Q: The target is a bacterial DNA binding HTH domain-containing protein: MPPIAKDRIERAARIYASNHDAGSALGIAPGSFSRLCRRYGIETPQARKRRQRSEWTQDHFSLHNREEQ

The starting nanobody, numbered sequentially along its chain, is: QVQLVESGGGLVQAGGSLRLSCAVSGRTFSIDVVGWFRQAPGKEREFVAGIFSDDGETYVADSAKGRFTISRDNAKNSVYLQMDSLKPEDTALYYCAARLLGVLGPYYDASAYNYWGQGTQVTVSS

The predicted pose of the binder on its target:
Amino acid sequence: MPPIAKDRIERAARIYASNHDAGSALGIAPGSFSRLCRRYGIETPQARKRRQRSEWTQDHFSLHNREEQ
Amino acid sequence: QVQLVESGGGLVQAGGSLRLSCAVSGRTFSIDVVGWFRQAPGKEREFVAGIFSDDGETYVADSAKGRFTISRDNAKNSVYLQMDSLKPEDTALYYCAARLLGVLGPYYDASAYNYWGQGTQVTVSS
Repeated sequence: MPPIAKDRIERAARIYASNHDAGSALGIAPGSFSRLCRRYGIETPQARKRRQRSEWTQDHFSLHNREEQ
Repeated sequence: QVQLVESGGGLVQAGGSLRLSCAVSGRTFSIDVVGWFRQAPGKEREFVAGIFSDDGETYVADSAKGRFTISRDNAKNSVYLQMDSLKPEDTALYYCAARLLGVLGPYYDASAYNYWGQGTQVTVSS
């Protein structure tokens, strides 16, 4: 059972732009923050940014833009 | 949009080893995590191990800790499950699965995974 409440982790993930900043706000390392998010099924700031970038690439992806998949 | 093909299953004696491979193709940049699940007859599908795309961090189920290792070769777009010290209770159909970015839920929840391979049978004899 983690010592930090899930709600606090969710808020930090929503507020901060990076796992580093979210972890710092909670007083834990970025890797610890990431592991807690993954255990609880919470999207990390870094995963959110990758998803948003991926959605842009997927929507407009063509043979001439970049290699993917 | 993502295809997964498992290989490496077979019949092995207890105490033996097998290496499963999962060839991943398609829109692989969208993948958040690749996981291995297994299903024994009469049981529910269960998480075995997973590896996250962004940092390569691995997670292994308690039943497999110390015996199974998940790894990745990005050049080959492949994920591997090294299974050592195999036991008869490891007998199952092993699936490779991919979860896309944006899917909510814990990494060990099979319902969170969007794409699945056909499975490779592992049979461990006593």

A: All structures and binding outcomes here are predictions, with no experiments behind them.

Q: What happens with the nanobody mutations Phe29→Leu in CDR1, plus Gly56→Asn and Thr58→Ile in CDR2?

A: The mutant is a poorer predicted binder than its parent, the starting design. In the parent, Phe29 rests against the target's Ser54 and hydrogen-bonds through its backbone to the target's Arg50, while Gly56 and Thr58 make no consistent contact. The mutant cannot be placed reliably on the target, and no single mutation can be blamed.

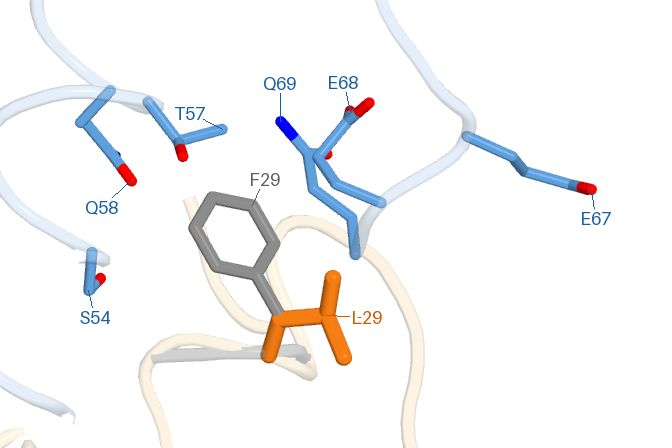
Phe29→Leu is overlaid on the parent's pose, with the old side chain gray, the new one orange and target residues, including Ser54 and Gln58, blue. Each close-up shows one of several predicted models, with close polar atoms joined by dashes; a bond that most other predictions lack is treated as absent in the text.

Q: What about Thr58→Ile alone?

A: That gives a much poorer predicted binder. Thr58 has no steady partner on the target, yet with isoleucine the binding arrangement becomes uncertain. The contacts do not explain why.

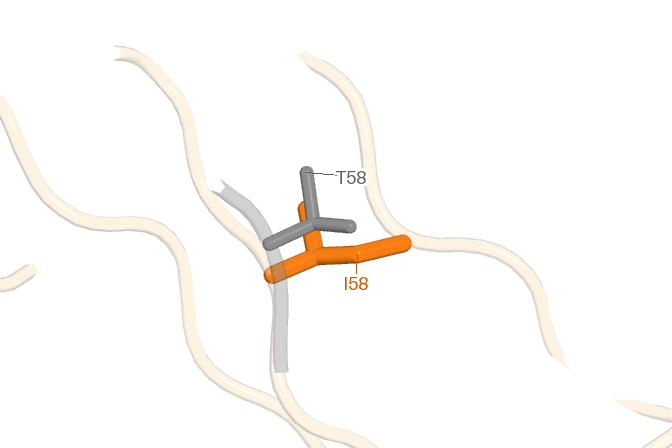
Thr58→Ile is shown with no target residue near enough to draw.

Q: How does Gly102→Val in CDR3 fare?

A: It is a far poorer predicted binder. Gly102 only grazes the target's Glu43 and Arg51, and the valine mutant has no dependable pose. The loop may need glycine's small size or backbone freedom here.

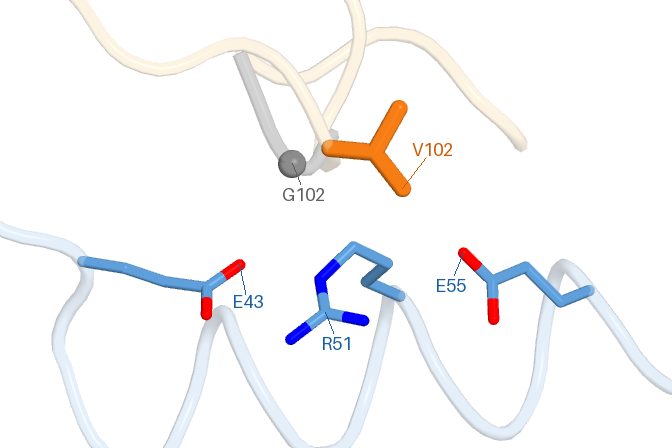
Gly102→Val is overlaid on the parent's pose near target residues Glu43, Arg51 and Glu55.

Q: And Phe29→Leu with Leu101→Val and Leu104→Val, the latter two in CDR3?

A: Together they make a much poorer predicted binder. In the parent, Leu101 lies against the target's Arg50 and Arg51, whose long carbon stems offer a nonpolar surface, while Leu104 just brushes the target's Gly41. Valine may be too short to reach those stems, but Phe29 also loses its ring, and the mutant's contacts are unresolved.

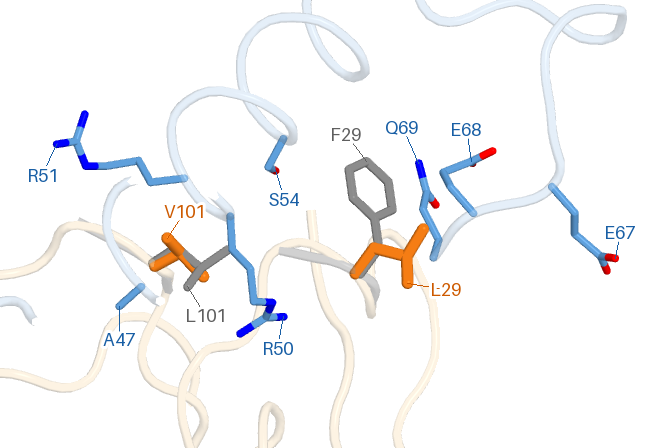
Phe29→Leu and Leu101→Val are superimposed on the parent's pose beside target residues Ala47, Arg50, Arg51 and Ser54.

Q: Suppose Ser53→Val in CDR2 comes with Leu101→Ser and Leu104→Val?

A: This mutant is also a far poorer predicted binder, with no clear placement. Ser53 and Leu104 have only glancing contacts, with the target's Arg50 and Gly41 respectively. A small polar serine at 101 would plausibly give up leucine's packing, although that mutation is not isolated here.

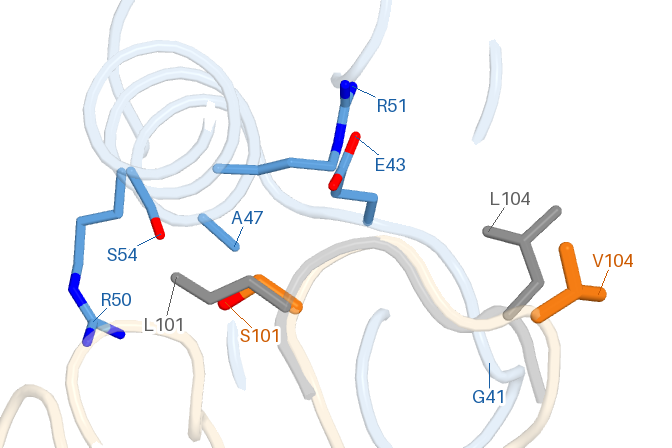
Leu101→Ser and Leu104→Val are overlaid on the parent's pose near target residues Gly41, Ala47, Arg50 and Arg51.

Q: What does Ser30→Asp do in CDR1?

A: The result is a much poorer predicted binder. Ser30 hydrogen-bonds to the target's Ser54, and no trustworthy complex emerges with aspartate. Serine's hydroxyl can both donate and accept a hydrogen bond, so a larger, charged group that only accepts may be a poor substitute.

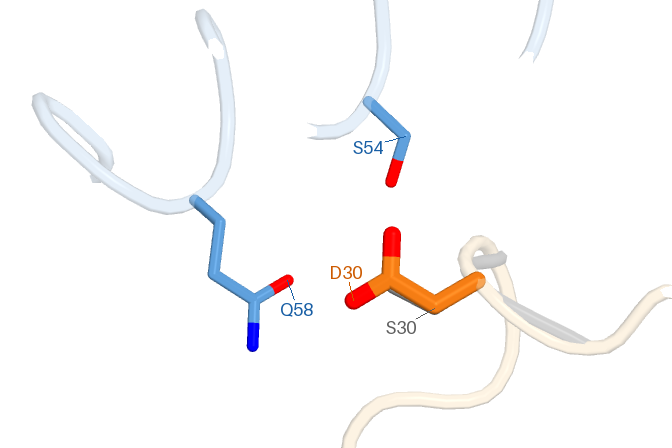
Ser30→Asp is set on the parent's pose beside target residues Ser54 and Gln58.

Q: And Val33→Ala, also in CDR1?

A: It is a far better predicted binder and becomes the parent. Neither valine nor alanine steadily contacts the target, so the differences appear elsewhere. The backbone of Thr58 gains a hydrogen bond to the target's Arg35, and Tyr107 gains a backbone-to-backbone hydrogen bond with the target's Arg38, while Glu57 loses its salt bridge to Arg38. The smaller side chain may let the neighboring loops settle differently against the target.

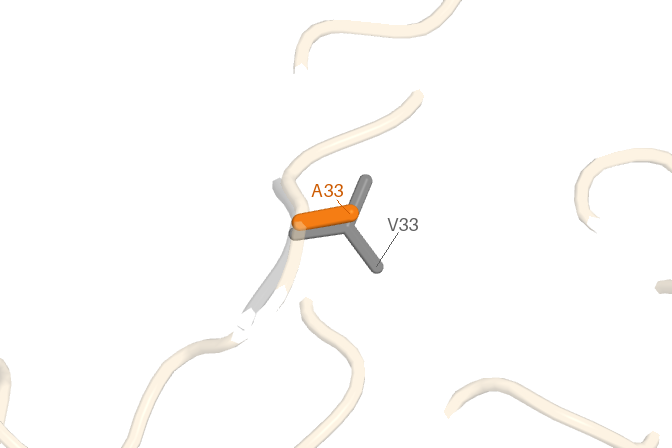
Val33→Ala is shown with no target residue within drawing range.

Q: With Ala33 in place, what comes of Pro106→Ile in CDR3?

A: A much poorer predicted binder results. Pro106 skims the target from Arg38 to Gly41, and the isoleucine mutant lacks a reliable pose. Proline's ring may matter for loop shape, since the binder residues on either side both make backbone hydrogen bonds to the target.

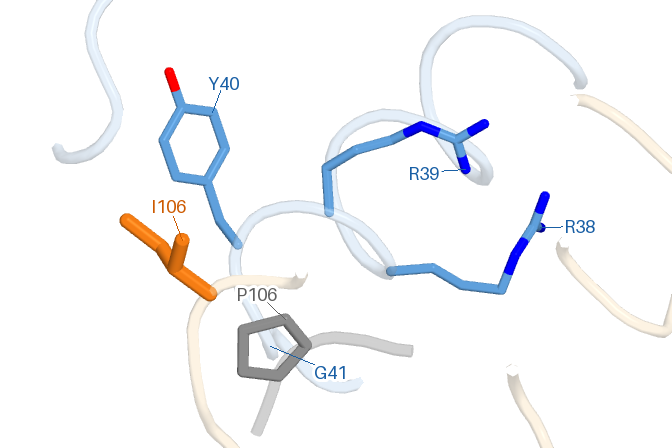
Pro106→Ile is shown beside target residues Arg38, Arg39, Tyr40 and Gly41.

Q: How about Tyr59→Asn in CDR2?

A: Compared with the parent, it is a far poorer predicted binder. Tyr59 packs against the target's Arg35 and Arg38 and hydrogen-bonds to the latter. The mutant's contacts are uncertain, but asparagine probably lacks the reach and broad aromatic face that suit tyrosine to these arginines.

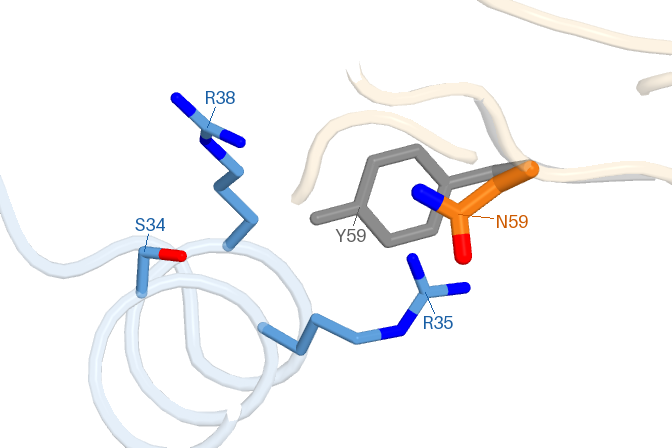
Tyr59→Asn is overlaid on the parent's pose near target residues Ser34, Arg35 and Arg38.

Q: What if Phe29→Leu, Tyr59→Arg and Leu101→Met are combined?

A: They yield a much poorer predicted binder that cannot be positioned with confidence. In this parent, Phe29's backbone bonds to the target's Arg50, Tyr59 meets its Arg35 and Arg38, and Leu101 covers its Ala47, Arg50 and Arg51. Arginine at 59 would put positive charge beside two target arginines, so repulsion is plausible, though the three effects cannot be separated.

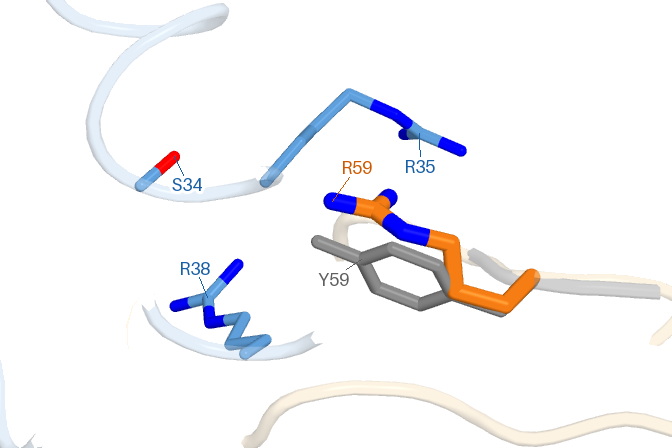
Tyr59→Arg is superimposed on the parent's pose beside target residues Ser34, Arg35 and Arg38.

Q: And Leu101→Met by itself?

A: It is a comparable predicted binder, and the parent keeps leucine. Methionine still lies against the target's Arg50 and Arg51, though the contact with Ala47 goes, as does the backbone hydrogen bond between binder Phe29 and Arg50. A flexible nonpolar chain of similar size seems able to do leucine's job.

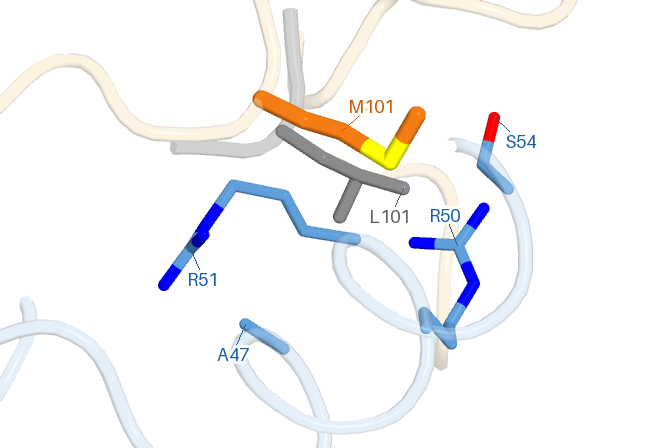
Leu101→Met is shown with target residues Ala47, Arg50, Arg51 and Ser54.

Q: What do Gly56→Asn, Glu57→Asp and Thr58→Ile do together in CDR2?

A: This mutant is a better predicted binder, and all three mutations join Ala33 in the parent. Asn56, like glycine, has no steady target contact. Asp57 keeps the salt bridge to the target's Arg35 and now packs against it too, while Ile58 retains the backbone hydrogen bond to that arginine. The shorter acid may fit more snugly, but it cannot be credited alone. Thr58→Ile was harmful by itself in the starting design, so its effect appears to depend on the surrounding sequence.

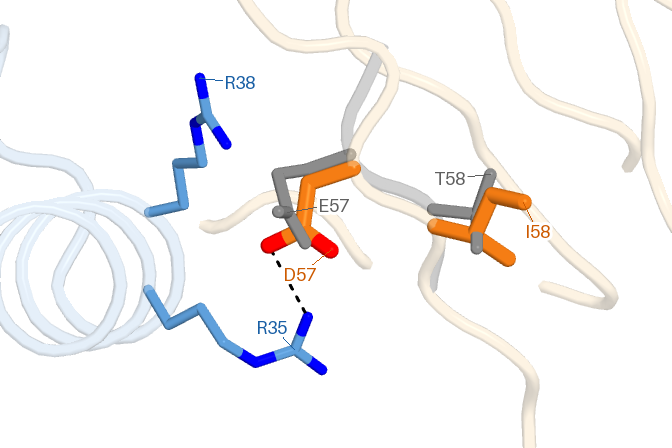
Glu57→Asp and Thr58→Ile are shown with target residues Arg35 and Arg38.

Q: From there, what about Asp54→Thr and Tyr59→Asp in CDR2, with Pro106→Ile?

A: That is a far poorer predicted binder, with no settled pose. In the current parent, Asp54 touches the target's Gln46 and forms a salt bridge with its Arg50, which neutral threonine cannot do. The mutant also gives up Tyr59's ring against the target's Arg35 and Arg38, and repeats a proline replacement that was harmful alone. Any of these could contribute.

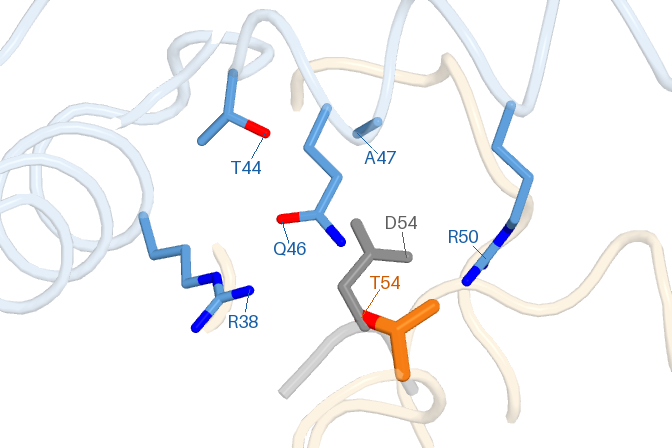
Asp54→Thr is overlaid on the parent's pose near target residues Arg38, Gln46 and Arg50.

Q: How does Asp55→Gln in CDR2 turn out?

A: It makes the nanobody a much poorer predicted binder. Asp55 forms a salt bridge with the target's Arg38, whereas the glutamine mutant has no reliably modelled interface. Glutamine is longer and uncharged, which suggests that the short acid's charge pairing matters.

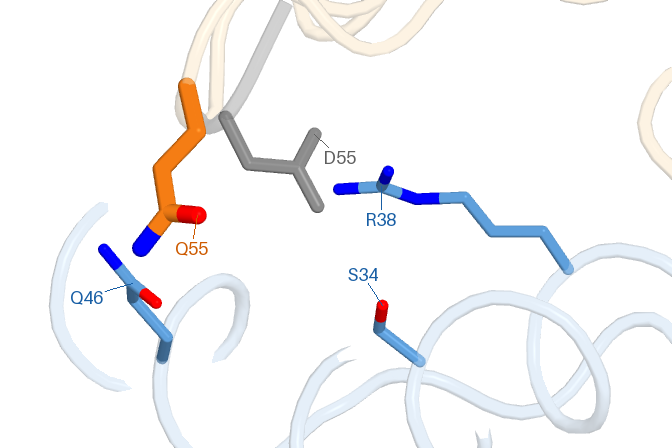
Asp55→Gln is shown with target residues Ser34, Arg38 and Gln46.

Q: What happens with Leu101→Glu?

A: The mutant is a far poorer predicted binder. Glutamate still packs against the target's Arg50 and Arg51, loses the contact with Ala47 and adds a salt bridge to Arg50. Meanwhile, binder Asp54 switches its salt bridge from Arg50 to the target's Arg38, and binder Phe29 comes off the target's Ser54. Methionine also lost Ala47 with little effect, so the charge is the likelier problem. It may compete with Asp54 for Arg50 and be costly to strip of water.

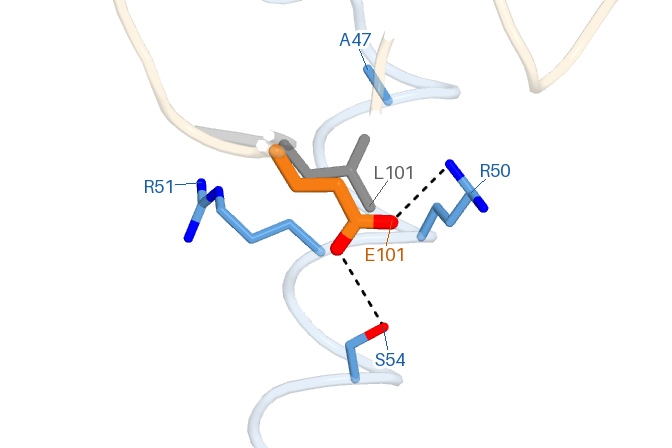
Leu101→Glu is shown beside target residues Ala47, Arg50, Arg51 and Ser54.

Q: And Pro106→Val?

A: Valine gives a poorer predicted binder, so proline stays. Where proline lightly touches the target's Arg38, Arg39 and Gly41, valine packs against its Tyr40. However, two backbone-to-backbone hydrogen bonds disappear: binder Gly105 with target Gly41, and binder Tyr107 with target Arg38. Along with the isoleucine result, this suggests that proline holds the loop in shape for those bonds.

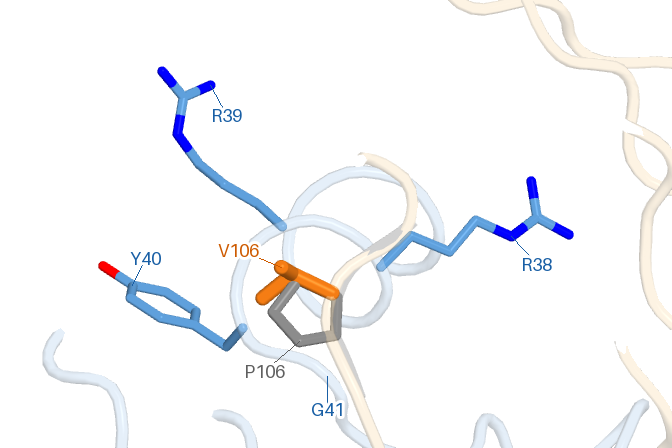
Pro106→Val is shown with target residues Arg38, Arg39, Tyr40 and Gly41.

Q: Which design comes out best overall?

A: The one carrying Val33→Ala, Gly56→Asn, Glu57→Asp and Thr58→Ile is a far better predicted binder than the start, with a confidently modelled interface. Its sequence is: QVQLVESGGGLVQAGGSLRLSCAVSGRTFSIDAVGWFRQAPGKEREFVAGIFSDDNDIYVADSAKGRFTISRDNAKNSVYLQMDSLKPEDTALYYCAARLLGVLGPYYDASAYNYWGQGTQVTVSS

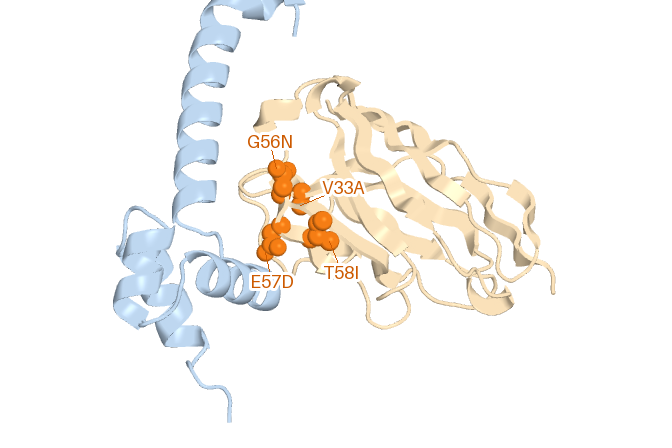
The whole final complex shows the target in pale blue and the binder in pale orange, with side chains that differ from the start as orange spheres.

Q: What does this target want from a binder?

A: The predictions favor meeting its arginine-rich, mostly helical surface with well-placed acids and broad packing side chains. In CDR2, Asp54, Asp55 and Asp57 pair with the target's Arg50, Arg38 and Arg35 respectively. The binder's aromatic Phe52, Tyr59 and Tyr107 gather around Arg38. Position 101 suits leucine or methionine against the target's Arg50 and Arg51. In CDR1, Phe29 and the small hydroxyl side chain of Ser30 meet the target's Ser54, and Arg27 rests on its Gln58.

Backbone hydrogen bonds from binder positions 31, 58, 105 and 107 complete the interface. The predictions favor alanine at 33, glycine at 102 and proline at 106, probably for the loop shapes they allow. They disfavor branched replacements at 102 and 106, removing the acid at 55 or the ring at 59, and adding acids at 30 or 101. Even on this positive surface, a new salt bridge or packing contact can come with poorer predicted binding when existing interactions are lost.